# Mutating a minibinder against a PadR family regulator

The target, a PadR family transcriptional regulator from Streptosporangium sp. 'caverna' (possibly one domain of it): MVKMTEATYFILVALLQEPLHGYGIIKRAHEQSSGEVRLPVGTLYSALDRLSETGWVKVEREEIVNGRPRRYYRITDEGVTAVRAEAVRLQRAAFLVIRQIAVMGA

The starting minibinder, 93 residues long: SEKELREDILKVLKEANEEGELELSEEEFAYEEEGGSGEEGLAMNIFMAIKKGDADALMAIAKKAKMSDKTFEKIEVLWDAYEDEMAEIEKNQ

Predicted structure:
Amino acid sequence: MVKMTEATYFILVALLQEPLHGYGIIKRAHEQSSGEVRLPVGTLYSALDRLSETGWVKVEREEIVNGRPRRYYRITDEGVTAVRAEAVRLQRAAFLVIRQIAVMGA
Amino acid sequence: SEKELREDILKVLKEANEEGELELSEEEFAYEEEGGSGEEGLAMNIFMAIKKGDADALMAIAKKAKMSDKTFEKIEVLWDAYEDEMAEIEKNQ
């Protein structure tokens, strides 16, 4: 199973609600990470290439917005499965620390 | 900021040129700068089109440079981010 980077995780999370174009993904990832994830454009598109290759993301549509072409990306069912698995993994890792801190205070 | 936009555009173009995703002409894209490279000239032209909000100019620049769809999409992200930044500044005036 491919280890998921923080960038990949937040890209997939950003796409859970609806398809987004590139800047929409960057903005939502920034918002949903409480400002901690700032995706450089190169990082975004490298990740989107990899996610397309794994079948976790695909192009939903292309349209013209304000005279400019825009490509919208969507998360696939396989991508949803992948991000859910990663969320469970992160929850388990976080719980380990929280449990140990609670024991130290007892 | 305008400085961050110019730097980001130049970075995208340098990477694209290294990957063969655009075609440069130093004379056509050089801007008034000592020994300017094609990437720097192209970046300035793109920057000026974005500042003016001139989508037709940007499309013409992209076509002349034979910019790939992927490279153009990266430039568009930078444009969207710049517009968002400018709107936020105006909101705080």

The site on the target had two sides. One was helical and included G22, Y23, K27, V41, Y45 and D49. The other was a stretch of strand carrying R68, P69, R70, R71 and Y73, rich in positive charge. The binder lay across both, mainly with its fourth helix.

Every structure here was computed, and every binding outcome is a prediction drawn from a modelled interface, not a measurement.

## Round 1: L78A

The mutation L78A likely left complex formation unaffected. Binder L78, on the fourth helix, had only grazed target V41, and alanine made no steady contact with the target. Elsewhere, binder D69 gained a salt bridge to target R71 and binder K70 settled against target Y45, without a net benefit. The leucine seemed to contribute little to the interface. The starting sequence remained the best design so far.

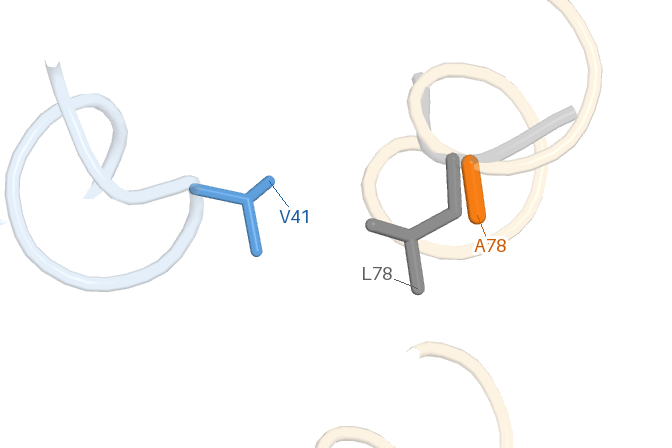
L78A near target V41, with the old side chain in gray, the new one in orange and the target's residues in blue. Each close-up shows one of several predicted models, with close polar atoms joined by dashes; the text counts only contacts that most of the models share.

## Round 2: E76T

Predicted affinity for the target after E76T was about unchanged. Binder E76, in the middle of the fourth helix, had lain against target R68 and formed a salt bridge with it. Threonine, shorter and uncharged, only brushed target R68 and P69. The glutamate's salt bridge was therefore apparently replaceable, though the contacts did not show what made up for it. The mutation was not kept.

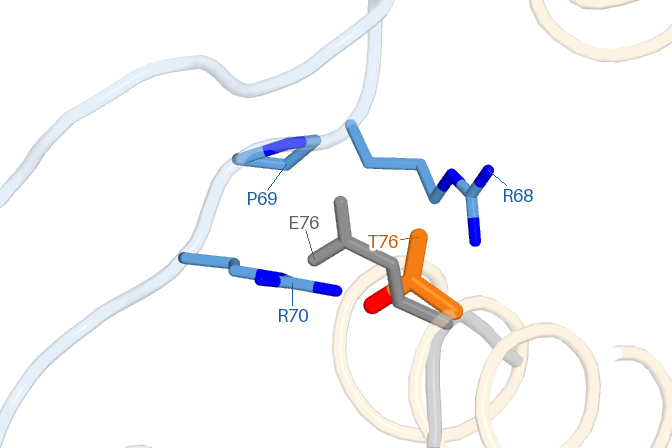
E76T beside target R68, P69 and R70.

## Round 3: D84E

The D84E variant's predicted binding fell short of the best design so far. Binder D84, toward the end of the fourth helix, had rested on target Y23, hydrogen bonded to it and formed a salt bridge with target K27. Glutamate preserved all of this and also packed against K27, so no lost contact explained the decline. One possibility is that the longer, more flexible side chain paid a greater price to hold the same partners. D84 stayed.

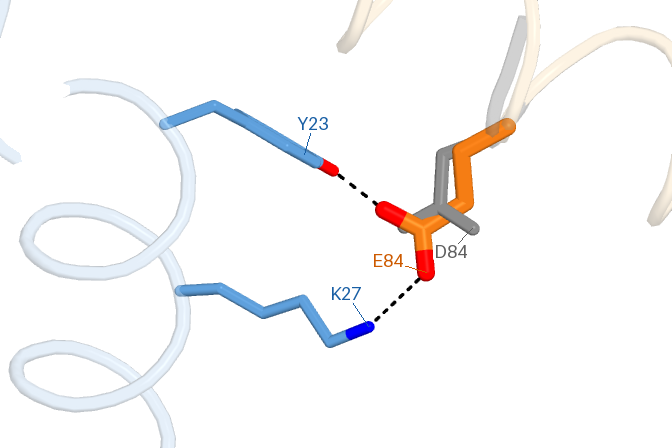
D84E with target Y23 and K27.

## Round 4: V77A

With V77A in the binder, predicted affinity fell sharply. Binder V77 had sat at the center of the interface, among target G22, Y23, V41 and Y45. The alanine variant could not be placed on the target with confidence. Removing valine's two methyl groups probably left this largely nonpolar hollow underfilled, and valine was retained.

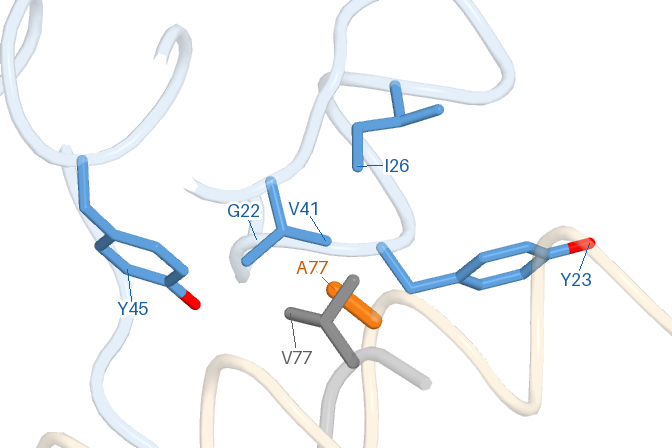
V77A among target G22, Y23, I26, V41 and Y45.

## Round 5: A81E

The mutation A81E likely disfavored complex formation, and strongly. Binder A81, one helical turn beyond V77, had lain against target Y23. With glutamate there, no reliable bound arrangement emerged. Alanine lets a helix approach an aromatic ring closely, whereas glutamate needs more room and is costly to remove from water. Either size or charge could have been responsible, and the mutation was discarded.

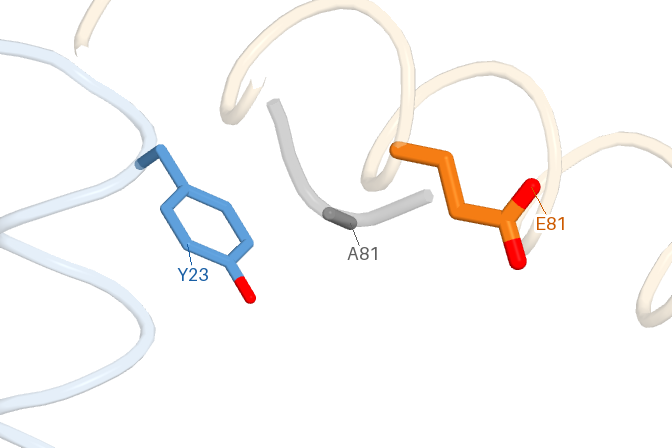
A81E next to target Y23.

## Round 6: K74Y

Predicted affinity after K74Y was greatly reduced. Binder K74 had packed against target V41 and Y45, a reminder that lysine offers a long hydrocarbon chain as well as a charge. The tyrosine variant yielded no trustworthy complex. A broad, rigid ring may have been unable to follow the surface as the flexible lysine did, although the loss of charge could also have mattered. K74 was kept.

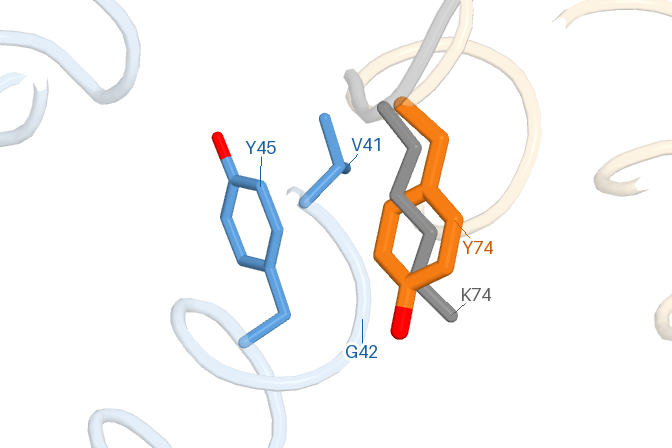
K74Y near target V41, G42 and Y45.

## Round 7: D80V

The D80V variant was predicted to bind far less well than the best design so far. Binder D80 had linked the two sides of the site, resting on target Y23 while forming salt bridges with target R68 and R70. With valine, the binder's position became uncertain. Valine cannot pair with the arginines and is also a modest helix former. The missing charge seemed the likelier cause, and aspartate stayed.

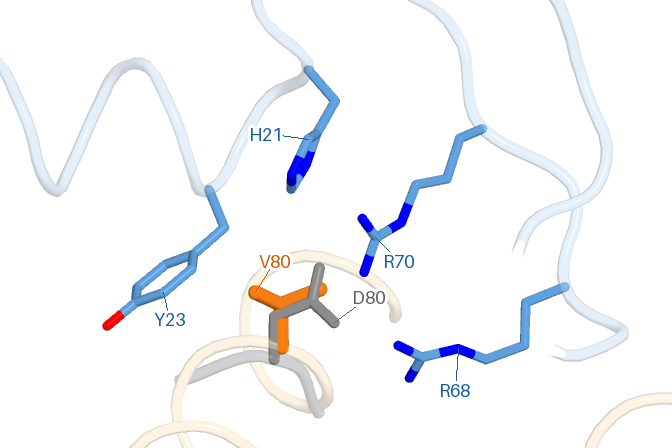
D80V, with the variant laid onto the earlier design's pose, near target H21, Y23, R68 and R70.

## Round 8: E76A

When E76A was put into the binder, predicted affinity dropped steeply. Alanine removed the acid that had paired with target R68, and no dependable binding mode was found. Yet threonine had given up the same salt bridge at no evident cost, so charge alone could not account for the result. Threonine's hydroxyl or extra bulk may have supplied something that alanine lacked. The mutation was set aside.

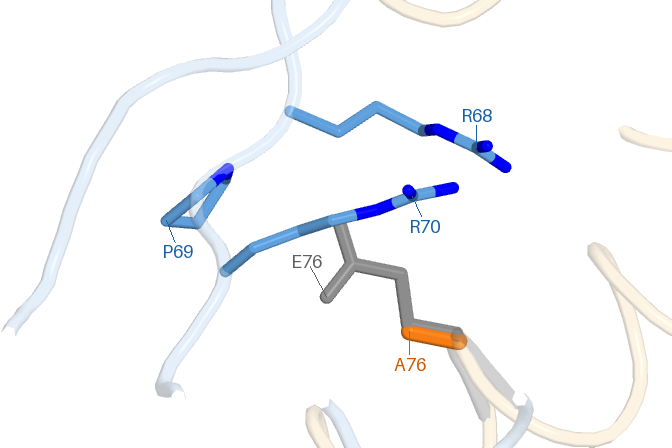
E76A, with the variant laid onto the earlier design's pose, near target R68, P69 and R70.

## Round 9: K74L

The mutation K74L likely hindered complex formation severely. Leucine is a plausible partner for target V41 and Y45, the residues that binder K74 lay against, but the variant did not dock convincingly. Together with K74Y, this suggested that hydrophobicity was not enough here. Lysine's slender reach, its charged tip or both appeared to matter, and it remained in place.

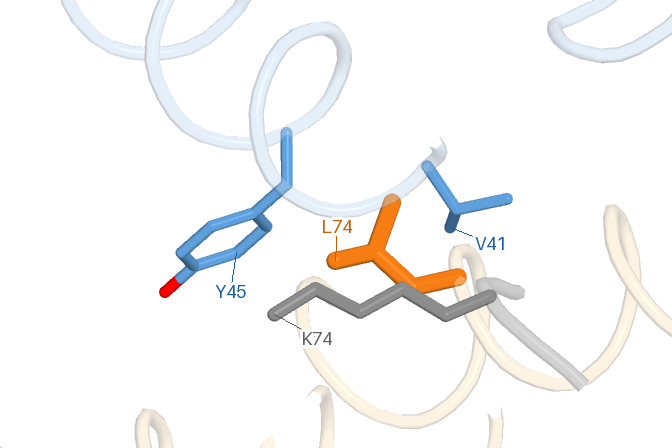
K74L beside target V41 and Y45.

## Round 10: E76W

Predicted affinity after E76W was much lower. The mutation replaced the glutamate facing target R68 with the largest side chain available, and the complex could no longer be modelled with confidence. Tryptophan can stack against arginine, but only where its ring has room at a suitable angle, which may have been lacking beside this strand. The starting sequence was still the best design so far.

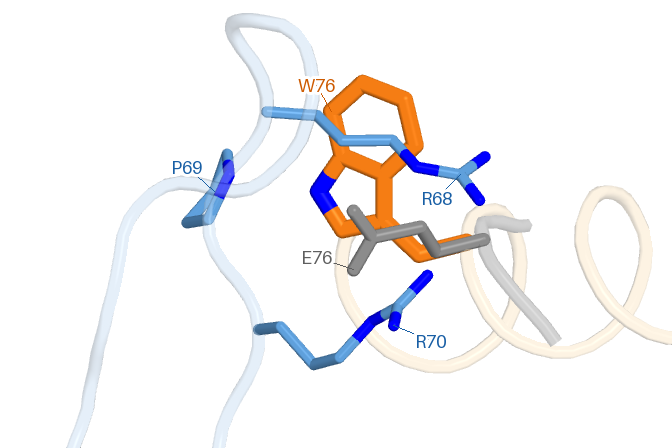
E76W facing target R68, P69 and R70.

## Round 11: E76D

The E76D variant's predicted binding surpassed the best design so far. Glutamate had packed on target R68 and paired with that arginine alone. Aspartate, shorter by one methylene, formed salt bridges with both R68 and R70 and made a backbone hydrogen bond with R68. The shorter side chain seemed to hold the same charge in a more useful place.

The surrounding interface also adjusted. Binder A55, on the third helix, met target G67, binder D69 paired with target R71, and binder D80 hydrogen bonded to target H21. Binder E73 gave up its hydrogen bond to target Y45 and its packing on target Y73. The gain may have reflected this whole rearrangement. E76D was carried forward.

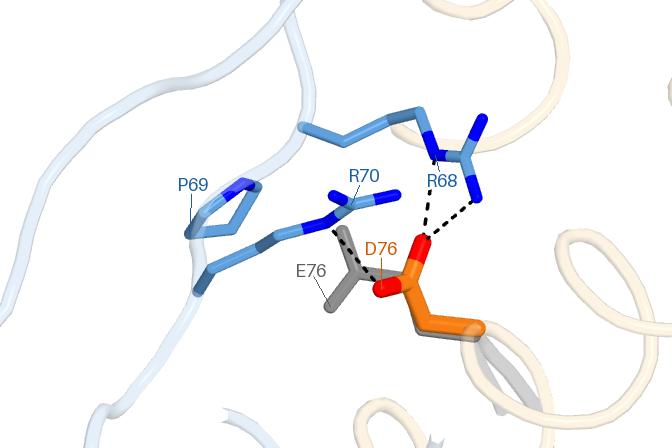
E76D with target R68, P69 and R70.

## Round 12: D76F

With D76F in the binder, predicted affinity fell. Phenylalanine lay against target R68 and P69, but sacrificed the aspartate's salt bridges and backbone hydrogen bond. Binder D69 and E73 lost contacts with target R71, and binder D80 let go of target H21, although E73 regained its hydrogen bond to target Y45. An aromatic ring could thus be accommodated here, but its packing apparently did not repay the lost polar network. D76 stayed.

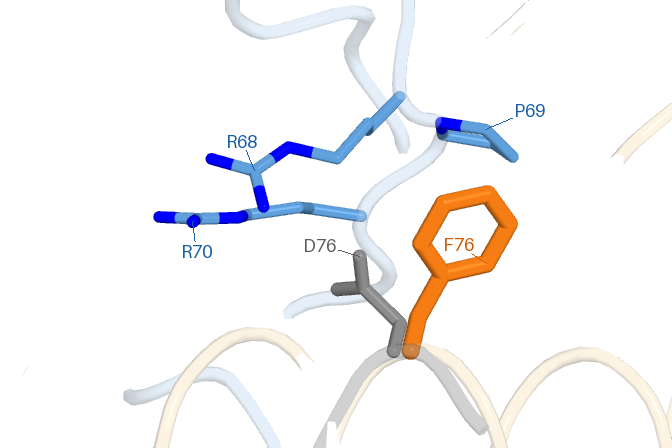
D76F beside target R68, P69 and R70.

## Round 13: E83I

The mutation E83I likely disfavored complex formation. Binder E83, late in the fourth helix, had joined D76 and D80 in forming salt bridges to target R68. Isoleucine made only glancing contact with that arginine. Even with other acids nearby, this one appeared to contribute, and a nonpolar side chain offered little in exchange. The mutation was not kept.

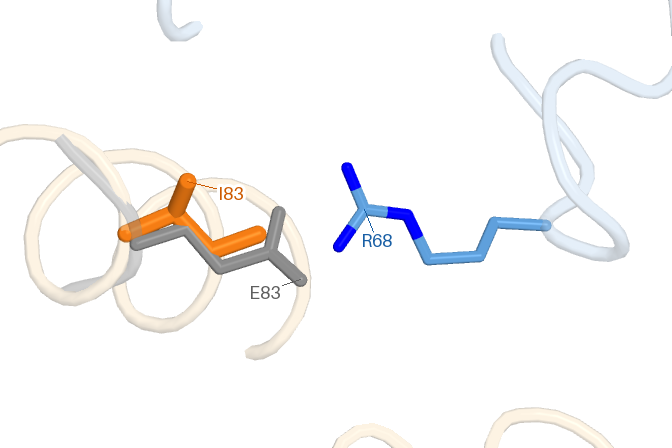
E83I near target R68.

## Round 14: F72Y

Predicted affinity after F72Y was improved. Binder F72, early in the fourth helix, had rested on target P69, and tyrosine did the same. Aromatic faces pair well with proline rings, and this mutation preserved that pairing while adding a hydroxyl. No new contact accounted for the gain, though the hydroxyl might have suited a partly exposed position. The binder carrying E76D and F72Y became the best design so far.

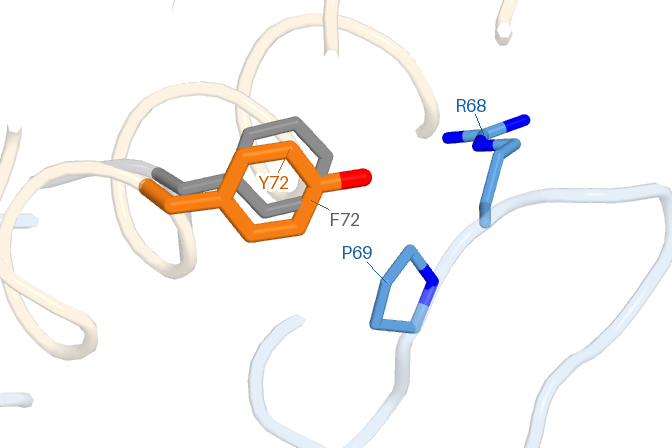
F72Y with target R68 and P69.

## Round 15: V77I

The V77I variant's predicted binding lagged far behind the best design so far. Isoleucine kept valine's contacts with target G22, Y23, V41 and Y45 and reached target I26 as well. Around target Y45, binder E73 gained a hydrogen bond, while binder K70 lost the packing it had by then acquired.

Touching more of the target did not mean fitting it better. Since alanine had also fared very poorly, the hollow seemed closely matched to valine, and one extra carbon may have crowded it. V77 was retained.

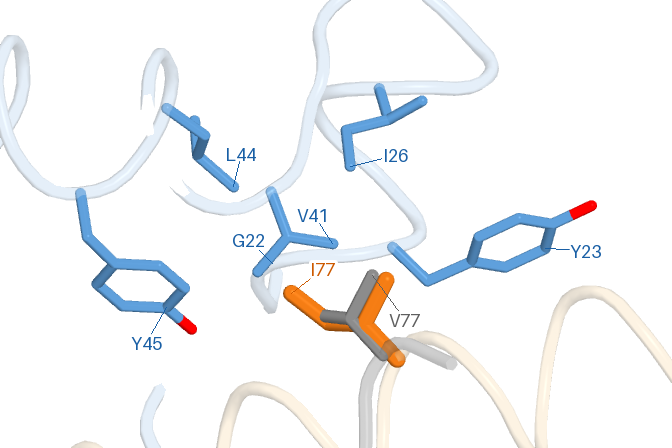
V77I among target G22, Y23, I26, V41, L44 and Y45.

## Round 16: D76S

When D76S was put into the binder, predicted affinity declined. Serine only skimmed target R68 and P69, without the aspartate's salt bridges or backbone hydrogen bond. Binder K70, E73 and D80 lost contacts with target Y45, R71 and H21, respectively, while E73 recovered its hydrogen bond to Y45. Being short and polar was apparently not enough to match aspartate, whose advantage seemed to combine charge with the right reach. The mutation was discarded.

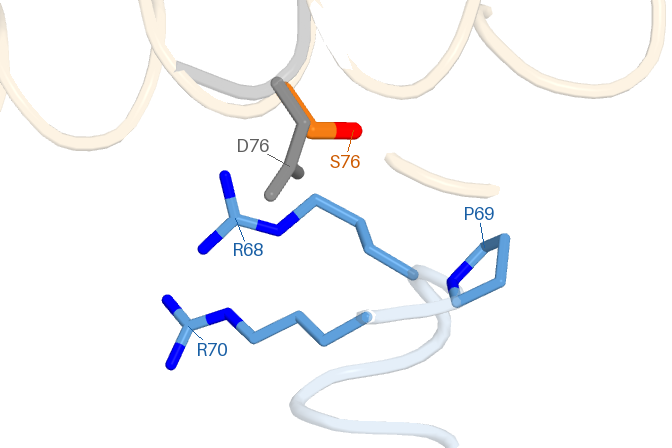
D76S near target R68, P69 and R70.

## Round 17: E73K

The mutation E73K likely worked heavily against complex formation. Binder E73 had packed against target Y45 and R71, formed a salt bridge with R71 and hydrogen bonded to target Y73. The lysine variant had no credible placement on the target. Reversing the charge probably turned attraction to R71 into repulsion and removed the acceptor for the tyrosine's hydroxyl. E73 stayed.

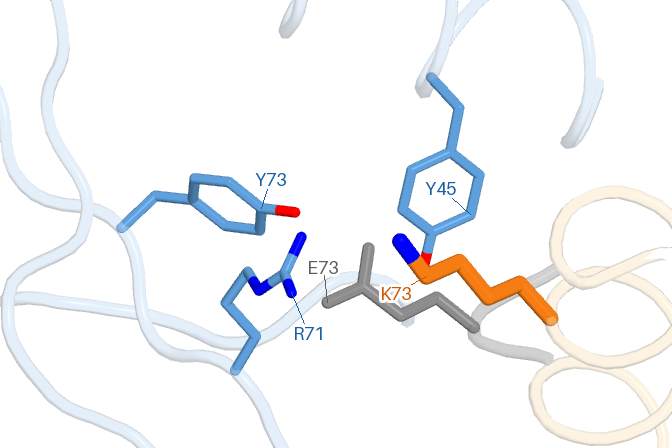
E73K with target Y45, R71 and Y73.

## Round 18: E83W

Predicted affinity after E83W was sharply reduced. The salt bridge from binder E83 to target R68 disappeared, and tryptophan found no lasting partner on the target. The binder also shifted, separating its A55 from target G67 and its K70 from target Y45, and breaking the backbone hydrogen bond between its D76 and target R68. Both isoleucine and tryptophan removed the acid, but the greater loss here may have come from this wider displacement. Glutamate was kept.

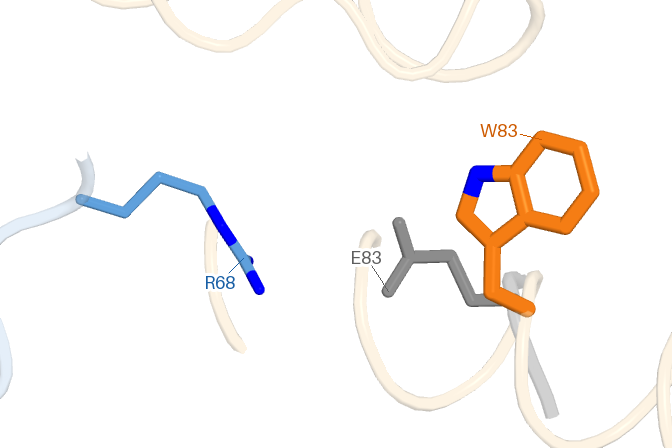
E83W near target R68.

## Round 19: W79I

The W79I variant was predicted to bind much more weakly than the best design so far. Binder W79 had lain against target R68, where its broad ring could support the arginine amid the surrounding acids. Isoleucine scarcely reached it.

Binder Y72 picked up packing on R68 and binder E73 hydrogen bonded to target Y45, but binder A55, M59 and D69 lost their contacts with target G67, P69 and R71, respectively. The tryptophan therefore seemed to help seat the binder along this whole stretch, and it was retained.

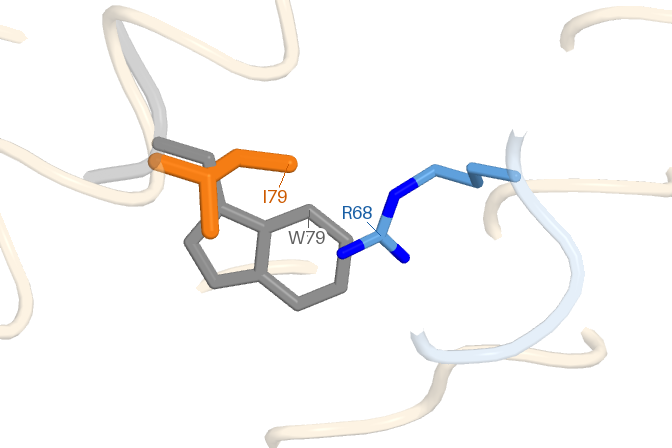
W79I beside target R68.

## The resulting design

The best design overall was the one from round 14: SEKELREDILKVLKEANEEGELELSEEEFAYEEEGGSGEEGLAMNIFMAIKKGDADALMAIAKKAKMSDKTYEKIDVLWDAYEDEMAEIEKNQ

It differed from the start only by E76D and F72Y. Its interface was modelled with confidence, and its predicted binding was far better than that of the starting design.

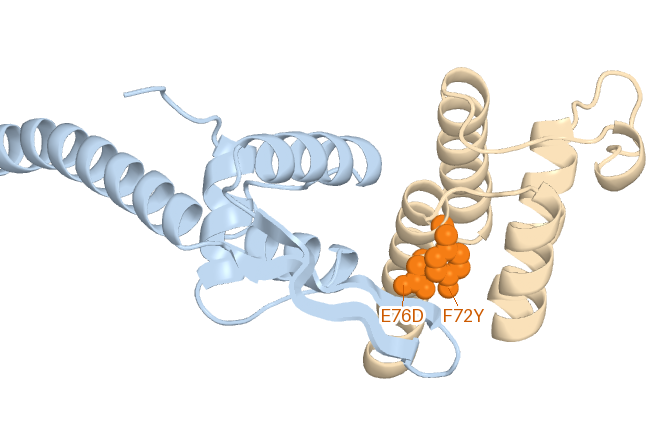
The whole final complex, with the target in pale blue, the binder in pale orange and the side chains that differ from the start as orange spheres.

## What this target wants from a binder

Along the target's arginine-rich strand, the predictions favored acids at binder positions 73, 76, 80 and 83, with E73 facing R71 and the others gathered around R68 and R70. Length mattered as well as charge. Aspartate was preferred to glutamate at binder position 76, and also at 84, opposite target Y23 and K27. Aromatic rings complemented the acids, with binder W79 on target R68 and tyrosine preferred to phenylalanine at binder position 72, on target P69.

On the helical side, the predictions favored a close fit: binder V77 in the hollow formed by target G22, Y23, V41 and Y45, a small A81 against target Y23, and a flexible K74 across target V41 and Y45. Binder position 78 tolerated trimming to alanine.

The changes to avoid, by these predictions, were replacing the interface acids with hydrophobic or positive side chains, shrinking or enlarging V77, putting a larger, charged residue at 81, and exchanging K74 or W79 for other hydrophobic residues such as leucine or isoleucine. The favored mutations were small ones that kept a residue's chemistry, but D84E and V77I showed that even these had to suit their particular place on the target.